# Antibody variants against an EF-hand domain-containing protein

The target was an EF-hand domain-containing protein: MPAAWTDKDERMYDHVKDSELDRGRSEDRAEEIAGRTVNKHRREEGRTPNKTTQGTGNPTSSLEDRTKDELYNRAKELDIDGRSKMTKEELIDAIRDRQ

The starting binder was an antibody Fv: VH: QITLKESGPTLVKPTQTLTLTCTVSGFSLTEYAVNWIRQPPGKALEWLGVIGPEGIELYNAAFMSRLTITKDNSKNQVVLTMNNMDPVDTATYYCARDFRVNKSISDDYWGQGTLVTVSS VL: DIQMTQSPSSLSASVGDRVTITCKASQDISKYLAWYQQKPGKAPKLLIYDASSRYTGVPDRFSGSGYGTDFTFTISSLQPEDIATYFCQQDYSFTITFGQGTKLEIK

The predicted pose of the binder on its target:
Amino acid sequence: MPAAWTDKDERMYDHVKDSELDRGRSEDRAEEIAGRTVNKHRREEGRTPNKTTQGTGNPTSSLEDRTKDELYNRAKELDIDGRSKMTKEELIDAIRDRQ
Amino acid sequence: QITLKESGPTLVKPTQTLTLTCTVSGFSLTEYAVNWIRQPPGKALEWLGVIGPEGIELYNAAFMSRLTITKDNSKNQVVLTMNNMDPVDTATYYCARDFRVNKSISDDYWGQGTLVTVSS
Amino acid sequence: DIQMTQSPSSLSASVGDRVTITCKASQDISKYLAWYQQKPGKAPKLLIYDASSRYTGVPDRFSGSGYGTDFTFTISSLQPEDIATYFCQQDYSFTITFGQGTKLEIK
């Protein structure tokens, strides 16, 4: 069974699909592009050795661009309590408070 | 007749924010998407992003942390904002209209381009 | 990103010659390739979309072919007004990428 898509994967799919429809693509084509985009991104995350941040994401990108998993790992580095129950937005807020 | 024209500063200092305006005529921003594309001197064109009729933006991942594309349909204007400019961002900047046929997206009308130089 | 590599980087040909320019994609892009003409100081013009379909008003001497990774753009009989840079573009992914261009000159 392929691994389930995260909330970030679903948001990426929806955003790319909606933008491609908005540009005038057919629904089938927009879905194809969006699905390929998410699957490529998932493969790159699995192969990207972001070990300098220990899986916390690219330090030059904004917190909003990071995955929930990357934000969780950053919150763990900062010793933020309750991080396992936080939404992505809550993680971002907590990280900003400590940084 | 369909036209697009880029306007804005031609010289920007490093770290400053670039703002370019694409003014369109002969078509409606409620019907066609507009792209921003740049060409560094002697290099290939680079796609920056697009804003569609419904106002949905999509950006090149390499630039998305510092790009914003907005539009005002009533003023026929599409605006590119690019933060934290660097000398490597020196390029001719174009806006271009998406052509839509048979599920393909290509740019059928382009502005003349504006050269933006980023230097001290 | 999908890299588009054009050959040659430049060429010179005589009026009446058949000119061929190639474009290679770093991965299979199906038919989702376009060709543009750009004259110095002018806006680019769309010539070919979907690898082989001519855009409205484009003369018959311009043609394209290919599928997958290897694409060809041909001018069947070169005219003086065809002096320009020609470049390919893929729209297989949402991130559009372009070839580096081929500068065409008349001998």

The site comprised two helical stretches of the target, His15 to Arg23 and Arg29 to Lys40, joined by the loop Gly24, Arg25 and Ser26. The heavy chain met the first helix and the loop, with heavy Asp98 forming a salt bridge to target Arg23. The light chain lay mainly along the second helix, while light Asp91 paired with target Arg25.

Numbering runs sequentially along each chain, without an antibody scheme. Every structure and every gain, loss or neutral effect here was computed, not measured.

## Round 1: heavy Lys103→Asp

We begin in CDR-H3, where heavy Lys103 hydrogen-bonded through its backbone to target Arg25 and rested against Arg29. With aspartate there, the antibody was expected to be a much stronger binder, and it became the baseline.

The aspartate kept both contacts and added hydrogen bonds to target Ser26. Those bonds, and a negative charge replacing a positive one between two arginines, probably explained the gain.

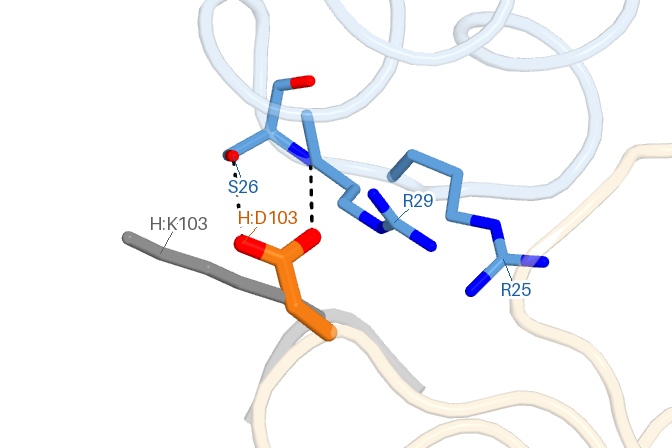
Heavy Lys103→Asp, with the old side chain gray, the new one orange, and target Arg25, Ser26 and Arg29 blue. Each close-up shows one of several predicted models, with close polar atoms joined by dashes; the text counts only contacts that most of the models share.

## Round 2: light Ser93→Arg

Light Ser93, in CDR-L3, only grazed target Arg25 and Ile33. Arginine was predicted to be severely damaging and was dropped.

The variant could not be placed reliably on the target, so we can only suspect that a long, positive side chain fitted poorly among the target's arginines.

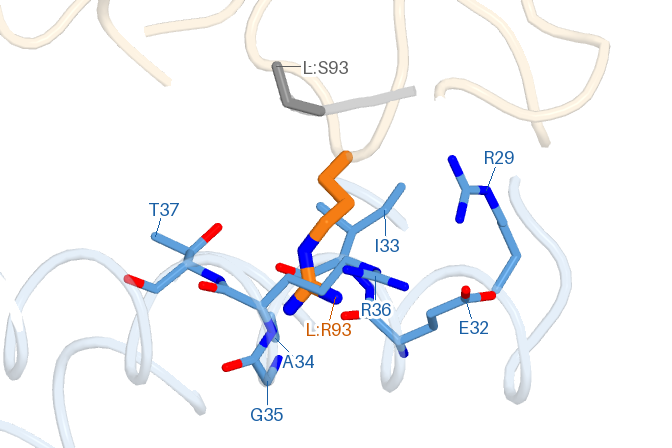
Light Ser93→Arg, overlaid on the baseline pose beside target Arg29, Ile33 and Arg36.

## Round 3: heavy Pro53→Thr and light Tyr92→Phe

Heavy Pro53, in CDR-H2, sat against target Asp22. Light Tyr92, in CDR-L3, lay against target Arg29 and Arg36, hydrogen-bonding to both. Together the changes were predicted to destabilize the complex, and the baseline stood.

Threonine gained hydrogen bonds to target Asp22, but phenylalanine lost the bond to Arg36 and the packing against Arg29. The missing hydroxyl may have mattered, as may the loss of proline's rigidity.

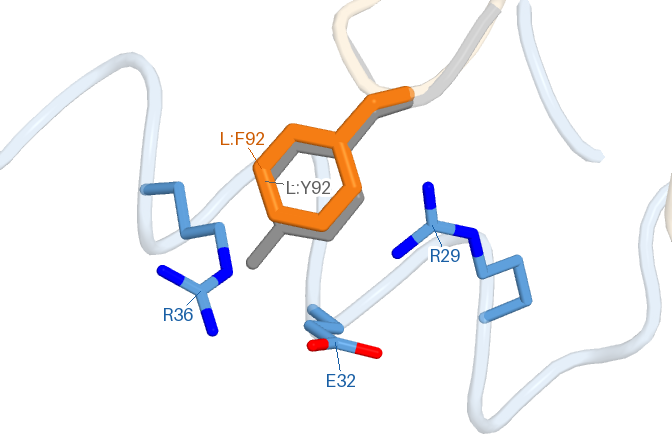
Light Tyr92→Phe beside target Arg29, Glu32 and Arg36.

## Round 4: heavy Arg100→Ile and heavy Asp107→Phe

Back in CDR-H3, heavy Arg100 touched target Gly24, while heavy Asp107 had no consistent partner on the target. This pair was predicted to be advantageous, and both changes joined the baseline.

Isoleucine covered target Gly24 and Arg25, and phenylalanine just reached Arg23. Less positive charge and more packing beside the loop plausibly helped, though neither change was tested alone.

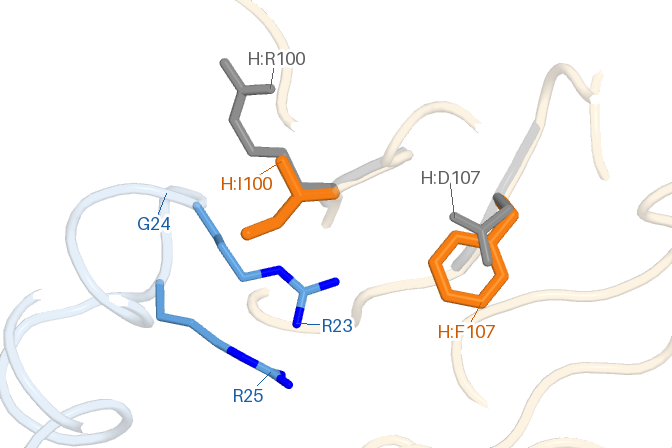
Heavy Arg100→Ile and Asp107→Phe with target Arg23, Gly24 and Arg25.

## Round 5: heavy Ile105→Val

Heavy Ile105, also in CDR-H3, nestled against target Arg23 and Arg25. Valine was predicted to be tolerated, with no clear gain, so isoleucine stayed.

The shorter side chain still reached both arginines, suggesting that the extra carbon was dispensable.

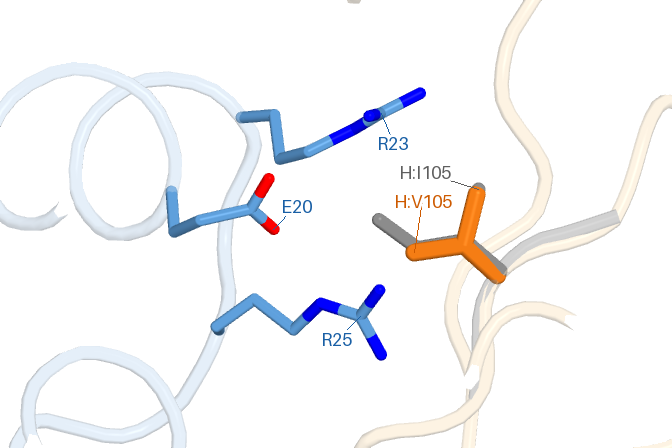
Heavy Ile105→Val near target Glu20, Arg23 and Arg25.

## Round 6: heavy Gly52→Tyr and heavy Ile100→Glu

Heavy Gly52, in CDR-H2, brushed target Asp22, and heavy Ile100 covered Gly24 and Arg25. The variant was expected to be a far weaker binder and was set aside.

It sat differently on the target, with tyrosine against His41 and glutamate bridging Lys8 and Lys51, close to the like-charged Glu45. Perhaps the original pose had no room for a ring in place of glycine, but the glutamate could also have contributed.

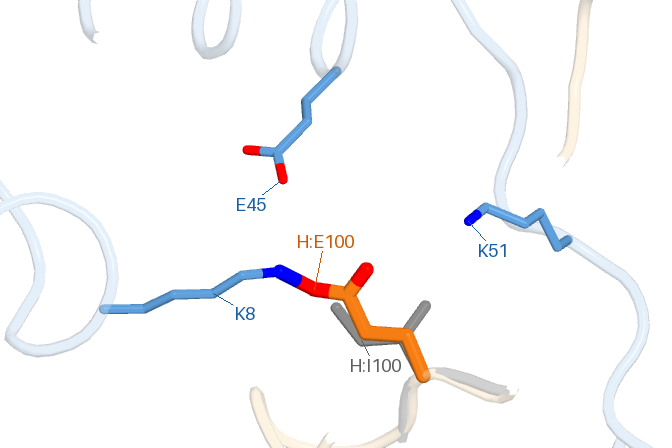
Heavy Ile100→Glu with target Lys8, Glu45 and Lys51, the baseline overlaid on the variant's pose.

## Round 7: heavy Phe107→Leu and light Ser93→Asn

Heavy Phe107 skimmed target Arg23, as light Ser93 did Arg25, Arg29 and Ile33. Changing both was predicted to destabilize the complex greatly, and neither change was kept.

The binder shifted, losing packing against target Val16, Gly24 and Ser26. Leucine found no lasting contact, and asparagine only grazed target Ile33 and Arg36. Such faint contacts did not explain a loss this large.

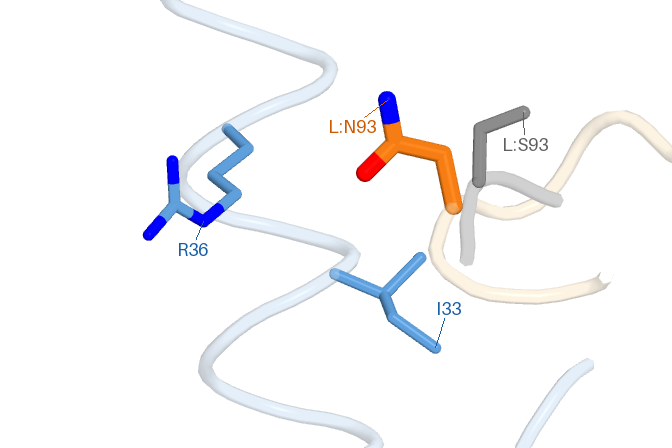
Light Ser93→Asn beside target Ile33 and Arg36.

## Round 8: heavy Ile105→Asp and light Tyr92→Leu

Heavy Ile105 leaned on target Arg23 and Arg25, and light Tyr92 engaged Arg29 and Arg36. A weaker binder was expected from this combination, so the baseline held.

Aspartate formed salt bridges with target Arg23 and Arg25, while leucine lost the hydrogen bond to Arg36 and the packing against Arg29. The echo of round 3 suggested that the tyrosine mattered, although the cost of burying a charge was another possibility.

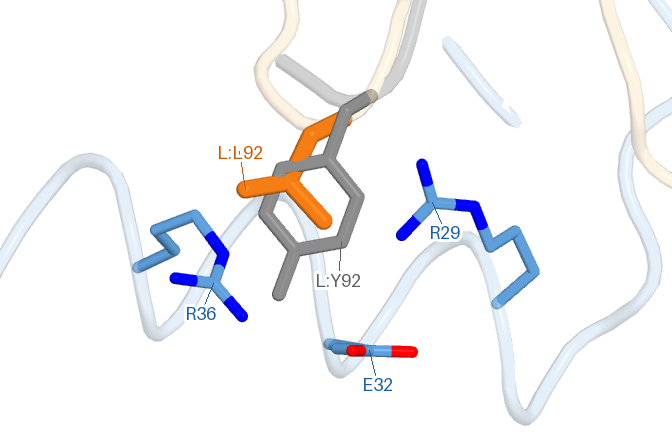
Light Tyr92→Leu beside target Arg29, Glu32 and Arg36.

## Round 9: heavy Leu58→Phe and heavy Ile100→Leu

Heavy Leu58, in CDR-H2, contacted target Val16 and Ser19, while heavy Ile100 lay over Gly24 and Arg25. The changes were predicted to be highly damaging and were discarded.

No dependable pose emerged. Both replacements were still hydrophobic, so shape may have been the problem at either position.

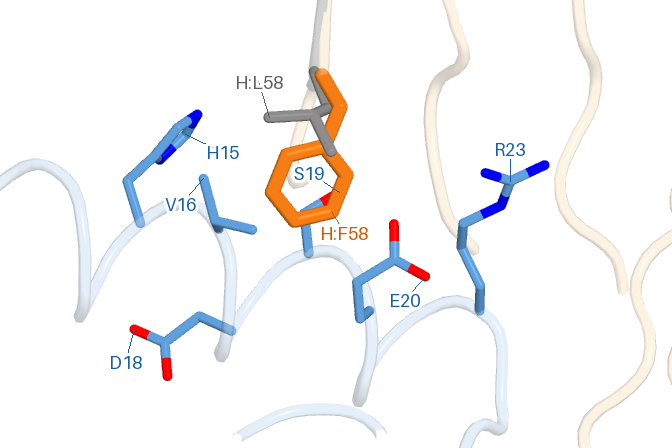
Heavy Leu58→Phe, overlaid on the baseline pose near target Val16, Ser19 and Glu20.

## Round 10: heavy Val50→Asp

Heavy Val50, in CDR-H2, pressed against target Arg23. Aspartate was predicted to destabilize the complex markedly, and valine remained.

A salt bridge to target Arg23 did form, but the binder moved. That arginine already had heavy Asp98 as a partner, so a second acid may have cost more in repulsion and lost hydration than it returned.

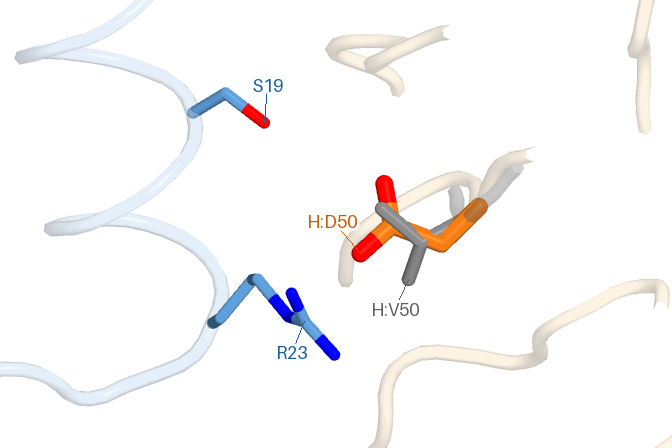
Heavy Val50→Asp with target Ser19 and Arg23.

## Round 11: heavy Glu57→His and light Tyr32→Val

Heavy Glu57, in CDR-H2, bonded through its backbone to target His15, and light Tyr32, in CDR-L1, lay against Arg29. The result was expected to be a much weaker binder and was not retained.

Histidine kept the backbone bond, but valine scarcely reached target Arg29. The pose shifted, and light Asp91, Tyr92 and Phe94 all lost contacts. The shortened side chain was a plausible cause, though it was not isolated.

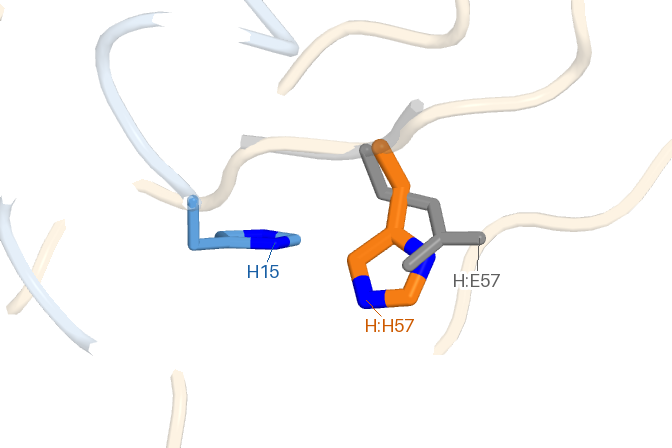
Heavy Glu57→His with target His15, the baseline overlaid on the variant's pose.

## Round 12: light Phe94→Ala

Light Phe94, in CDR-L3, rested on target Val16 and Thr37. Alanine was predicted to stabilize the complex and entered the baseline.

It made only glancing contacts with target Val16, Glu20, Ile33 and Thr37, while light Asp1, in the framework, gained a salt bridge to target Lys40. Removing the ring may have let the light chain settle more comfortably.

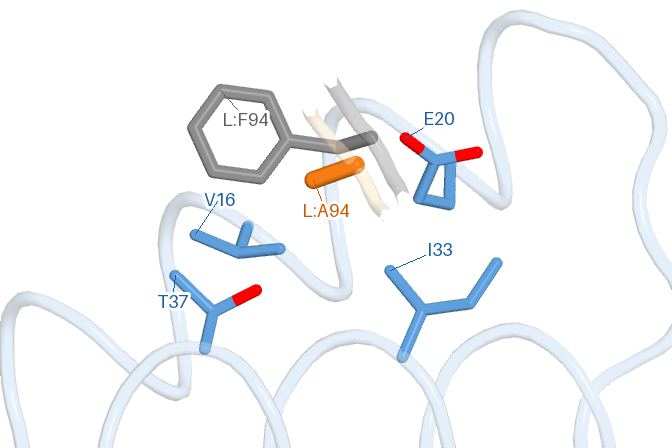
Light Phe94→Ala among target Val16, Glu20, Ile33 and Thr37.

## Round 13: heavy Ala33→Glu and heavy Ile56→Lys

Heavy Ala33, in CDR-H1, lightly touched target Arg23, and heavy Ile56, in CDR-H2, spanned Asp18, Ser19 and Asp22. This pair was predicted to be very damaging, leaving the baseline unchanged.

Glutamate met target Arg23 and lysine kept isoleucine's contacts, but neither formed a salt bridge. Heavy Glu54 also came near the like-charged target Asp22. Poorly compensated charges were a likely burden.

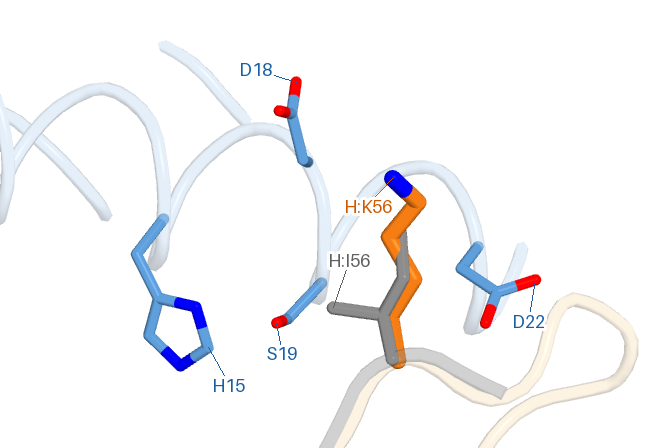
Heavy Ile56→Lys beside target His15, Asp18, Ser19 and Asp22.

## Round 14: heavy Pro53→His and heavy Asp98→Trp

Heavy Pro53 touched target Asp22, and heavy Asp98, in CDR-H3, held the salt bridge to Arg23. The prediction was for a far weaker binder, and both changes were dropped.

Histidine hydrogen-bonded to the backbone of target Asp22. Tryptophan lay against target Arg23, which lost both its salt bridge and its hydrogen bond to heavy Asn35. Breaking that network seemed the likelier cause.

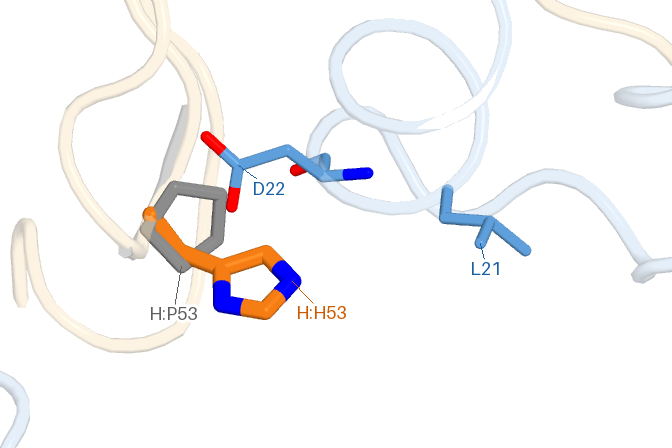
Heavy Pro53→His with target Leu21 and Asp22, the baseline overlaid on the variant's pose.

## Round 15: light Tyr32→Arg

Light Tyr32 flanked target Arg29. Arginine was predicted to be about neutral and was not adopted.

It still packed against target Arg29, despite the like charges of that residue and Arg25. Taken with round 11, this hinted that reach mattered more than charge here.

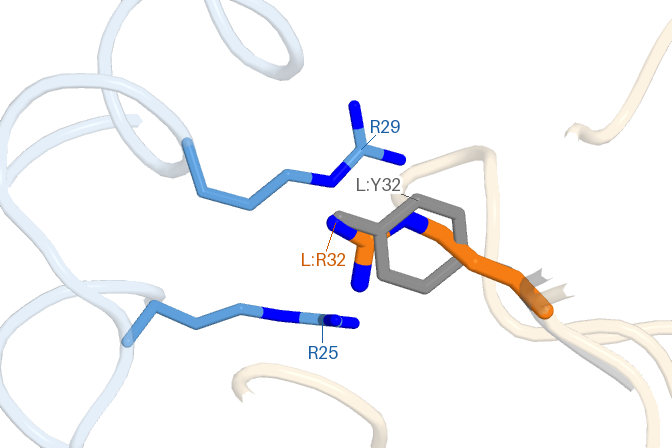
Light Tyr32→Arg beside target Arg25 and Arg29.

## Heavy Arg100→Ile, Lys103→Asp and Asp107→Phe with light Phe94→Ala

The best design overall carried these four changes and was expected to be a much stronger binder than the start, with a confidently modelled interface.

Its sequence was: VH: QITLKESGPTLVKPTQTLTLTCTVSGFSLTEYAVNWIRQPPGKALEWLGVIGPEGIELYNAAFMSRLTITKDNSKNQVVLTMNNMDPVDTATYYCARDFIVNDSISFDYWGQGTLVTVSS VL: DIQMTQSPSSLSASVGDRVTITCKASQDISKYLAWYQQKPGKAPKLLIYDASSRYTGVPDRFSGSGYGTDFTFTISSLQPEDIATYFCQQDYSATITFGQGTKLEIK

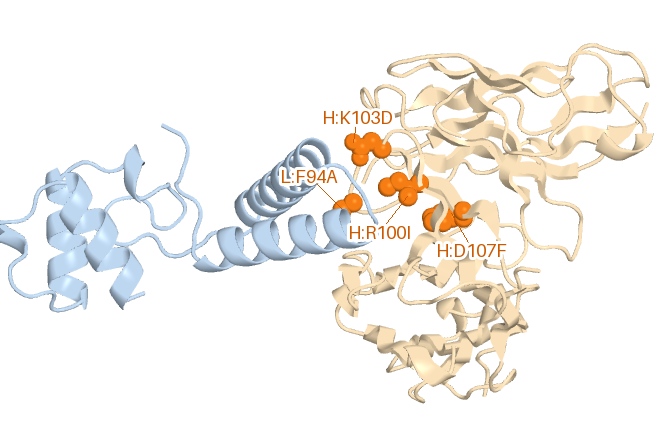
The final complex, with the target pale blue, the binder pale orange and side chains that differ from the start as orange spheres.

So what did this target want? The predictions favored well-placed acids: heavy Asp98, supported by heavy Asn35, at target Arg23, light Asp91 at target Arg25, and heavy Asp103 at target Ser26.

Around them, they favored nonpolar packing from heavy Val50, Ile56, Leu58 and Ile100, with isoleucine or valine at heavy 105. On the light chain, they favored a long side chain at 32, tyrosine at 92, serine at 93 and alanine over phenylalanine at 94. Several of these preferences rested on paired changes and were therefore less certain.

They disfavored lysine at heavy 103, arginine at light 93 and extra acids crowded around target Arg23. Even on this arginine-rich surface, a new salt bridge did not guarantee stronger predicted binding.